Redesigning an antibody Fv against acyl carrier protein

The target, acyl carrier protein: MVFEKVKEIIVDQLGVDEEEITLETTFEDLGVDSLDLFQIVIEIEESFNIKIENAEDIKSVKDAVEFIEAQK

The starting Fv: VH: QVQLVQSGAEVKKPGASVKVSCKAFGYTFTSYGIHWVRQAPGQGLEWVGWIRPKSGRTNYAQKFQGRVTMTRDTSISTAYMELSRLRSDDTAVYYCARDLGRRHSLAIWGQGTMVTVSS VL: DIQMTQSPSSVSASVGDRVTIACRASESIVEALNWYQQRPGKAPQLLIYAADNLQSGVPSRFSGSGSGTDFTLTINSLQPEDFATYYCQQFLRKPFTFGGGTKLEIK

Predicted complex (target, then binder):
């Protein structure tokens, strides 16, 4: 559930194919710059109603999913 | 040439609905977001919402939530905005605009559609 | 909602002048700021995106700067066609709010 929602956010923000996104996918692999990362982090915050204080610690899809799940 | 062409002006009574169309030319319609922005006479710009044509996902400004619906038909490269339960303060020019994909920066604008709401 | 405050609300200047327009966000928007020009009776046009990136086809006399909450649009050597209203817009958090506009009048 969390992974699928995070994947949707990344696909919408970056315009990449769903098939490119796995838990092991890094934002560097996707060509994400710092503004891209901030935009993705903001979409996650809004979608899950959470706060992410250290966006730079989110380097992969797995990092994002684990962070969201830890906020429960 | 890249352009967005909107449907013509509309005059409506309070309580009615309006549906504005926005046809895209000269680019891959599904590769960019379509935003709707309105401008009341003599006033500034107000963001209404956006749609991602590929997925059909939408986001609306909270003040329009429940009254606005944004849709698209990818087979004819056309986006739509429908605003219901119109009131006089909905009188404005409604623009559609295409973003840059990764940035919500509105690079291509339609010509605008005047919607007038009066009794 | 993030509030965008533009100043001044209007400015009169002569052809050849340097004009600076300010935009302030109520909270940090990093560099997620656009600038638009709207000539009377026309749709807006994108000038600057993501704080300091000049849009294709926009004259180099336009520039943007800033990060966080304070942003500036600068027009070097004002031309007659620059008579317009200028809007900033943040695109970090929805709704993607605009500033109130700055009307530039040529003396």

The site is largely helical and acidic. Target residues E8, D12, D33, D36, E43 and E46 supply negative charge, while L14, L35, F38 and I42 offer nonpolar surface. Antibody residues are marked VH or VL and numbered sequentially along each chain; unmarked residues belong to the target.

All structures and binding outcomes here are computed, not measured. Each round makes one substitution in the parent, the best design so far, and only improvements carry forward.

1. VH changes from R to A at position 102, in CDR-H3. The arginine pairs with D36, rests against L14 and makes backbone hydrogen bonds to Q13 and Q39. In this variant, predicted recognition of the target is poorer. Alanine keeps only the bond to Q13, probably being too short to span the site.

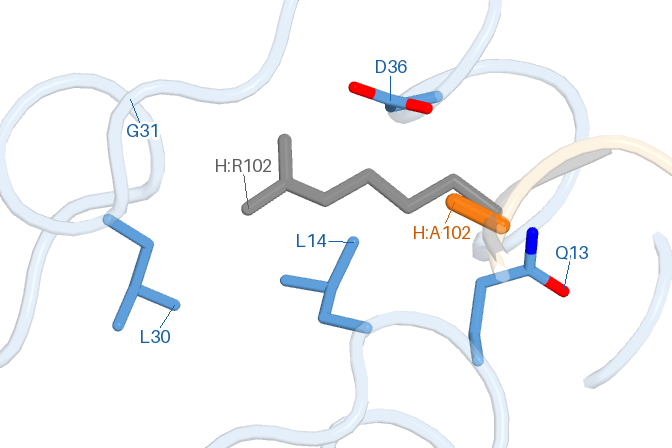
VH R (gray) to A (orange) at position 102, with target Q13, L14 and D36 in blue. These views use one predicted model apiece and draw its polar contacts as dashes; the text counts only contacts that most of the models share.

2. VH goes from R to S at position 103. This arginine forms salt bridges with D33 and D36, touches L35 and hydrogen-bonds to Q39. Against the parent, the variant is predicted to bind more weakly. Serine holds no lasting contact, suggesting that this acidic patch needs reach and positive charge.

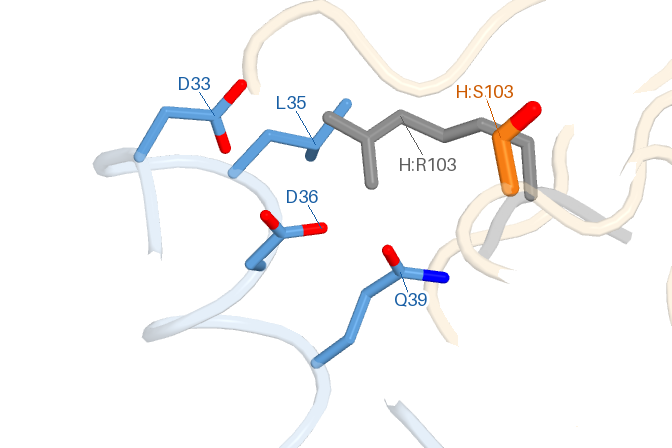
VH R to S at position 103, with target D33, L35, D36 and Q39.

3. Next is H to F at position 104 of VH, where histidine grazes Q13 and Q39. The variant should bind more tightly, and it becomes the parent. Phenylalanine settles against Q13, and VH R57 gains a salt bridge with E18. The larger nonpolar ring may fill the space better.

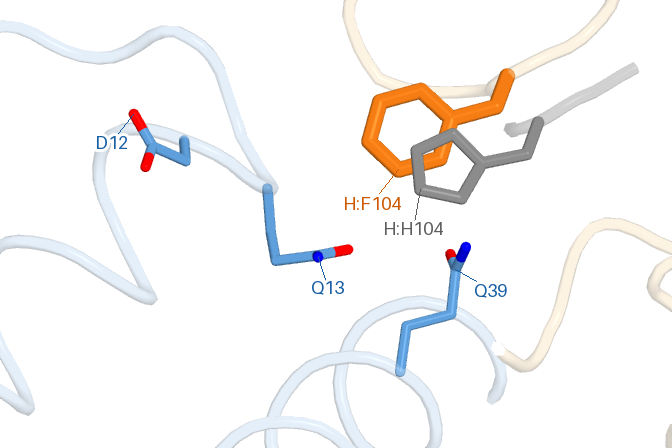
VH H to F at position 104, with target D12, Q13 and Q39.

4. The new parent receives R to A at position 102 of VH. Here the arginine touches L14, pairs with D36 and hydrogen-bonds to the G31 backbone. The substitution greatly weakens predicted affinity. Alanine only brushes Q13 and Q39. VH W50 and VH R57 stop resting on D12, VH K54 loses D17, and VH R57 picks up E43, suggesting a wider shift.

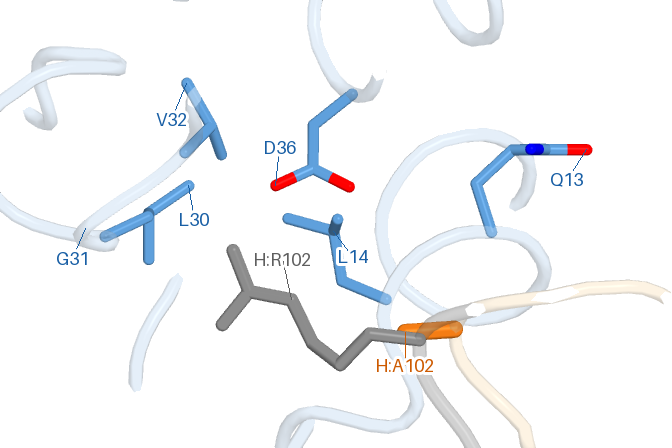
VH R to A at position 102, with target L14, G31 and D36.

5. VH changes from R to S at position 102, replacing the same contacts with L14, G31 and D36. Modelled binding suffers badly. Serine skims Q13, D36 and Q39, while VH F104 loses Q13 and VH R57 loses E18. A short polar group apparently cannot stand in for arginine.

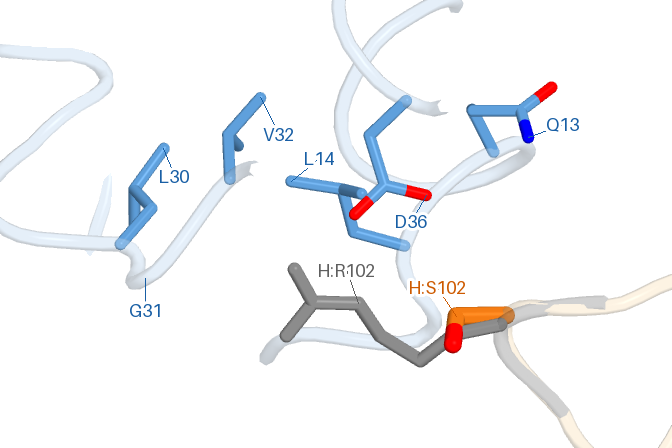
VH R to S at position 102, with target Q13, L14, G31 and D36.

6. R to L at position 102 of VH puts a nonpolar side chain where arginine meets L14, G31 and D36. Predicted recognition is much poorer. Leucine keeps L14 but not the polar partners, and CDR-H2 loses contacts with E8, D12 and D17. New salt bridges elsewhere, to E43 and E45, do not compensate, so covering L14 seems insufficient.

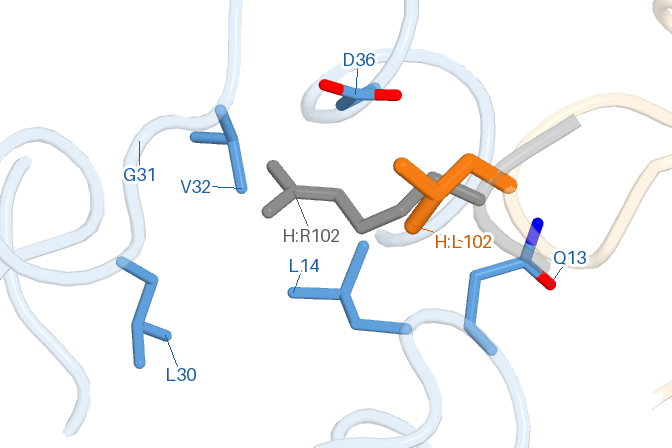
VH R to L at position 102, with target L14, G31 and D36.

7. In CDR-H2, VH goes from N to Q at position 59, where asparagine has no stable target contact. Compared with the parent, the variant is predicted to bind tighter, and it carries forward. Glutamine hydrogen-bonds to E43, probably because its extra methylene brings the amide within reach.

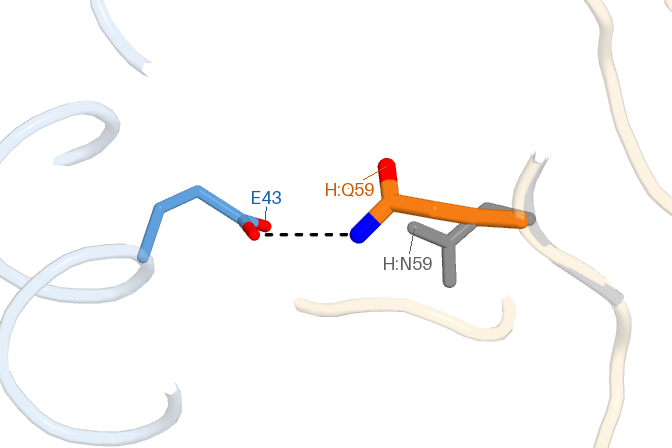
VH N to Q at position 59, with target E43.

8. VL changes from A to V at position 32, in CDR-L1, where alanine lightly touches L35. The variant should bind far less tightly than the parent. Valine only grazes L35 and Q39, and VL F91 loses L35, although VL L92 gains F38. The branched side chain may crowd VL F91 out of place.

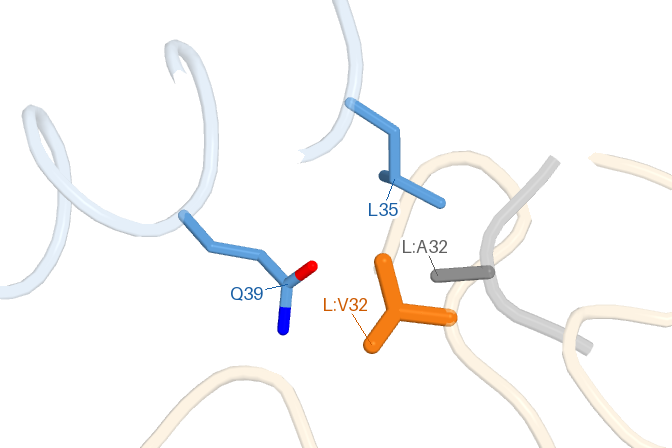
VL A to V at position 32, with target L35 and Q39.

9. VH goes from R to Y at position 102. In this parent, arginine lies against L14 and hydrogen-bonds to the backbone of L30 and G31. The substitution weakens predicted affinity. Tyrosine makes glancing contact with Q13, L14 and D36, so bulk apparently does not replace those hydrogen bonds.

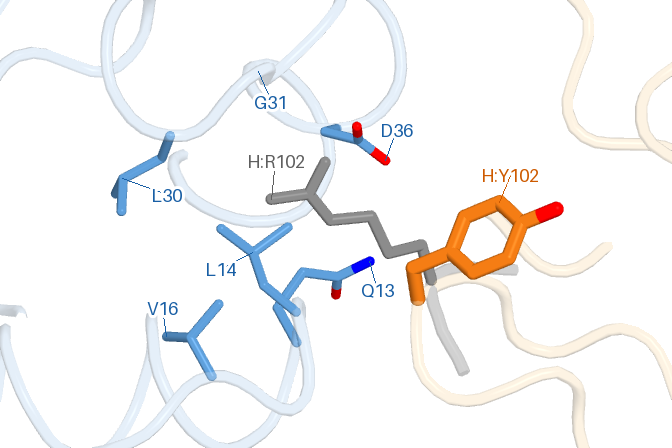
VH R to Y at position 102, with target L14, L30, G31 and D36.

10. This round tests R to T at position 52 of VH, in CDR-H2. Arginine leans on D12 and hydrogen-bonds to its backbone. Computed binding suffers. Threonine still touches D12, but the hydrogen bond is gone, a likely cause of the decline. VL V30 also loses F38.

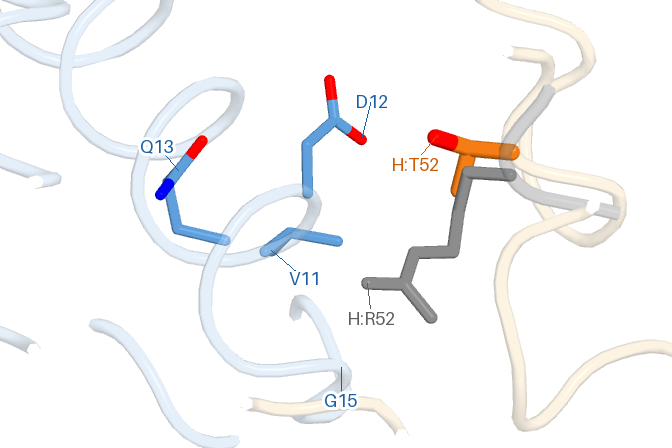
VH R to T at position 52, with target V11, D12 and Q13.

11. VL changes from L to I at position 92, a CDR-L3 residue that sits against I42. Predicted recognition is intact, and the parent stays. Isoleucine meets I42 too, suggesting that either shape suits this nonpolar contact.

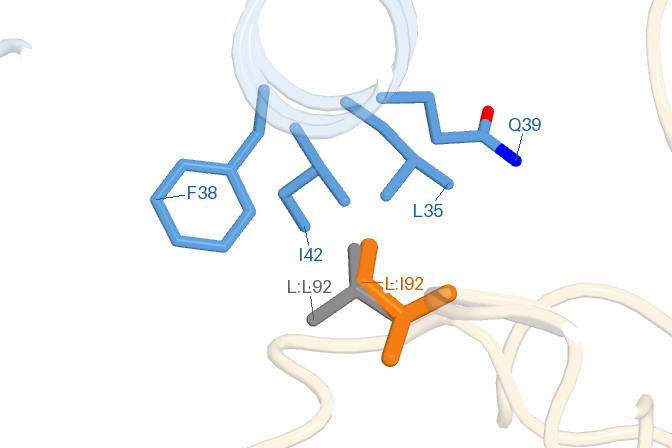
VL L to I at position 92, with target F38 and I42.

12. R to A at position 102 of VH returns, now where arginine engages L14 and the backbone of L30 and G31. Against this parent, the variant is predicted to bind much more weakly. Alanine scarcely reaches Q13, D36 and Q39. Other contacts hold, which points to the arginine's own interactions as the loss.

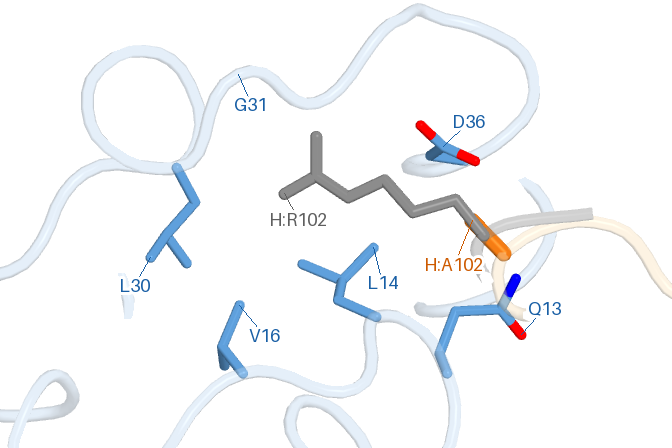
VH R to A at position 102, with target L14, L30 and G31.

13. VH goes from R to E at position 52, reversing the charge of the residue that touches D12 and bonds to its backbone. The variant should bind far less tightly than the parent. Glutamate puts a negative charge beside D12, and repulsion probably explains why it fares worse than threonine.

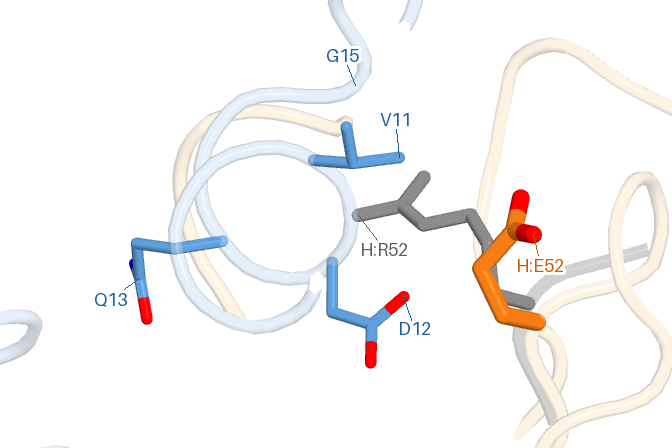
VH R to E at position 52, with target D12, Q13 and G15.

14. F to H at position 104 of VH restores the starting residue where phenylalanine lies against Q13. This lowers predicted affinity. Histidine only brushes Q13 and Q39, and although VH R102 regains backbone hydrogen bonds to both, CDR-H2 loses salt bridges with E8 and D17. As in round 3, phenylalanine seems the better fit.

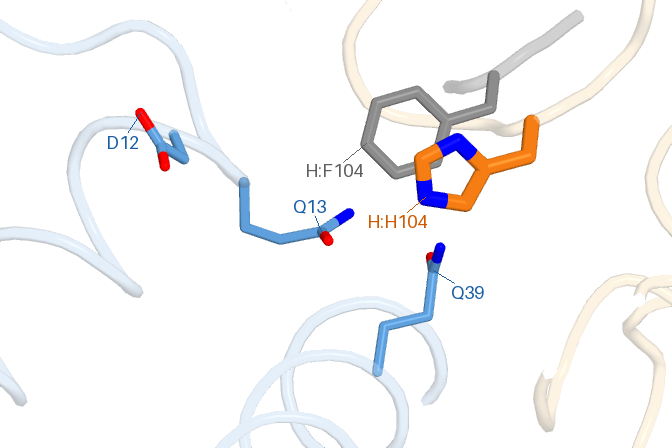
VH F to H at position 104, with target D12, Q13 and Q39.

15. VH changes from R to H at position 57, where arginine lies along E8 and D12 and forms salt bridges with both. Modelled binding suffers. Histidine touches and hydrogen-bonds to D12 but misses E8, and VH R102 loses its bond to L30. A shorter, mostly neutral ring is probably a poorer partner for these acids.

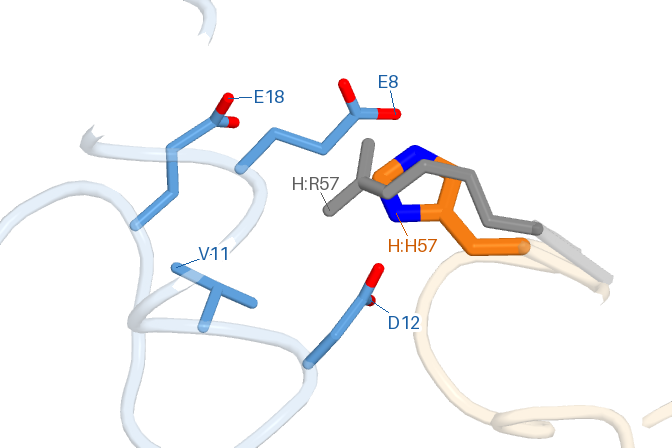
VH R to H at position 57, with target E8 and D12.

16. VL goes from R to N at position 93. The arginine contacts I42 and forms a salt bridge with E46. In this variant, predicted recognition is much poorer. Asparagine keeps I42 and hydrogen-bonds to E46, suggesting that the charge itself matters.

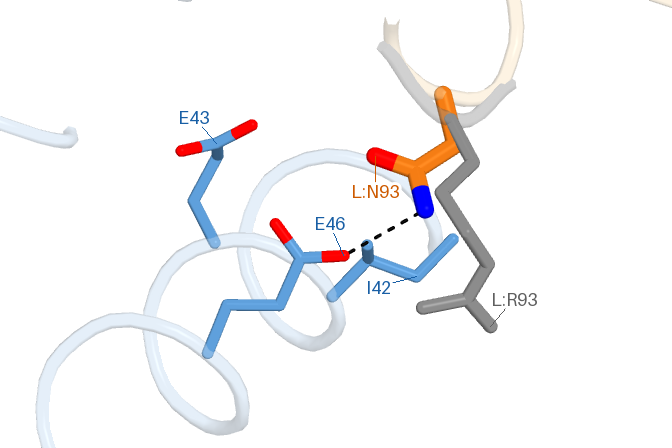
VL R to N at position 93, with target I42, E43 and E46.

17. F to Y at position 104 of VH adds a hydroxyl to the ring resting on Q13. Relative to the parent, the variant is expected to bind more weakly. Tyrosine hydrogen-bonds to Q13 instead. Elsewhere, salt bridges to E8 and D17 give way to others with E43 and E45. A polar ring may seat the interface less favorably.

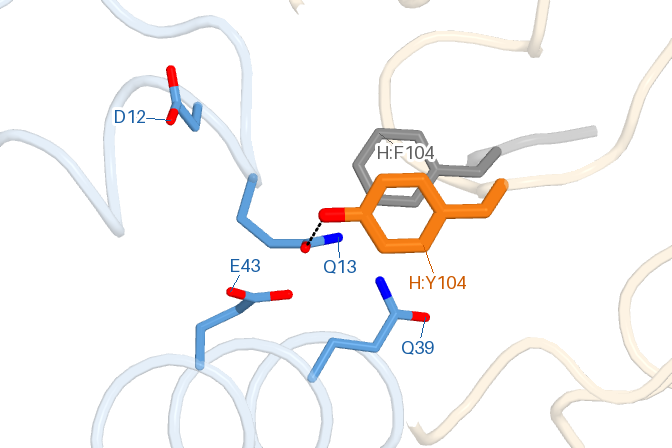
VH F to Y at position 104, with target Q13, Q39 and E43.

18. VL changes from F to S at position 91, where phenylalanine covers L35 and makes a backbone hydrogen bond to Q39. The variant should bind far less tightly than the parent. Serine only skims Q39, which VL L92 now contacts. Losing the nonpolar cover over L35 is the likely cost.

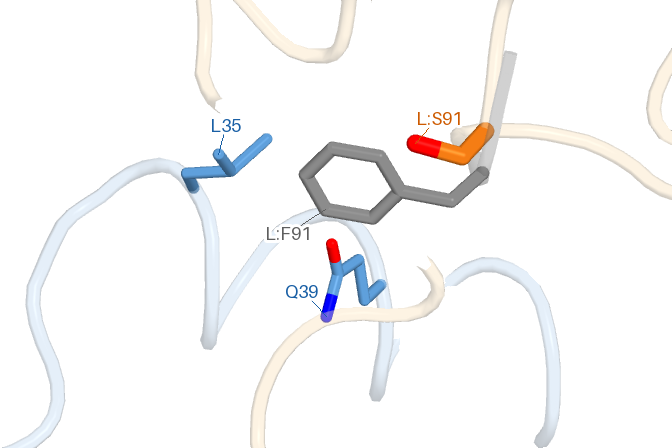
VL F to S at position 91, with target L35 and Q39.

The best design comes from round 7 and carries two VH substitutions, H to F at position 104 and N to Q at position 59. It is predicted to bind better than the start, with a confidently modelled interface.

Its sequence: VH: QVQLVQSGAEVKKPGASVKVSCKAFGYTFTSYGIHWVRQAPGQGLEWVGWIRPKSGRTQYAQKFQGRVTMTRDTSISTAYMELSRLRSDDTAVYYCARDLGRRFSLAIWGQGTMVTVSS VL: DIQMTQSPSSVSASVGDRVTIACRASESIVEALNWYQQRPGKAPQLLIYAADNLQSGVPSRFSGSGSGTDFTLTINSLQPEDFATYYCQQFLRKPFTFGGGTKLEIK

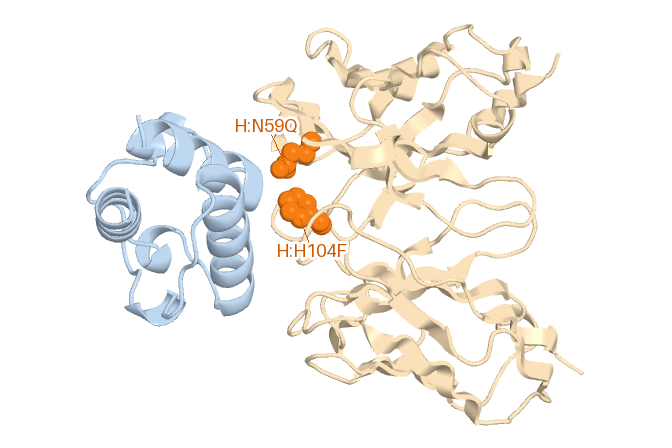
The final complex, with the target pale blue, the Fv pale orange, and VH Q59 and VH F104 as orange spheres.

For this target, the predictions favor long, positively charged side chains: VH R57 at E8 and D12, VH R103 at D33 and D36, and VL R93 at E46. They also favor arginines that reach the target's backbone, VH R52 at D12 and VH R102 at L30 and G31. VH K54 and VL K94 add modelled salt bridges, though neither position is varied here.

Around these charges, the models prefer phenylalanine at VH 104 against Q13 and at VL 91 against L35, glutamine at VH 59 to reach E43, and leucine or isoleucine at VL 92 beside I42. They argue against replacing the interface arginines, placing an acid beside D12, using a polar ring at VH 104, or enlarging VL A32 to valine.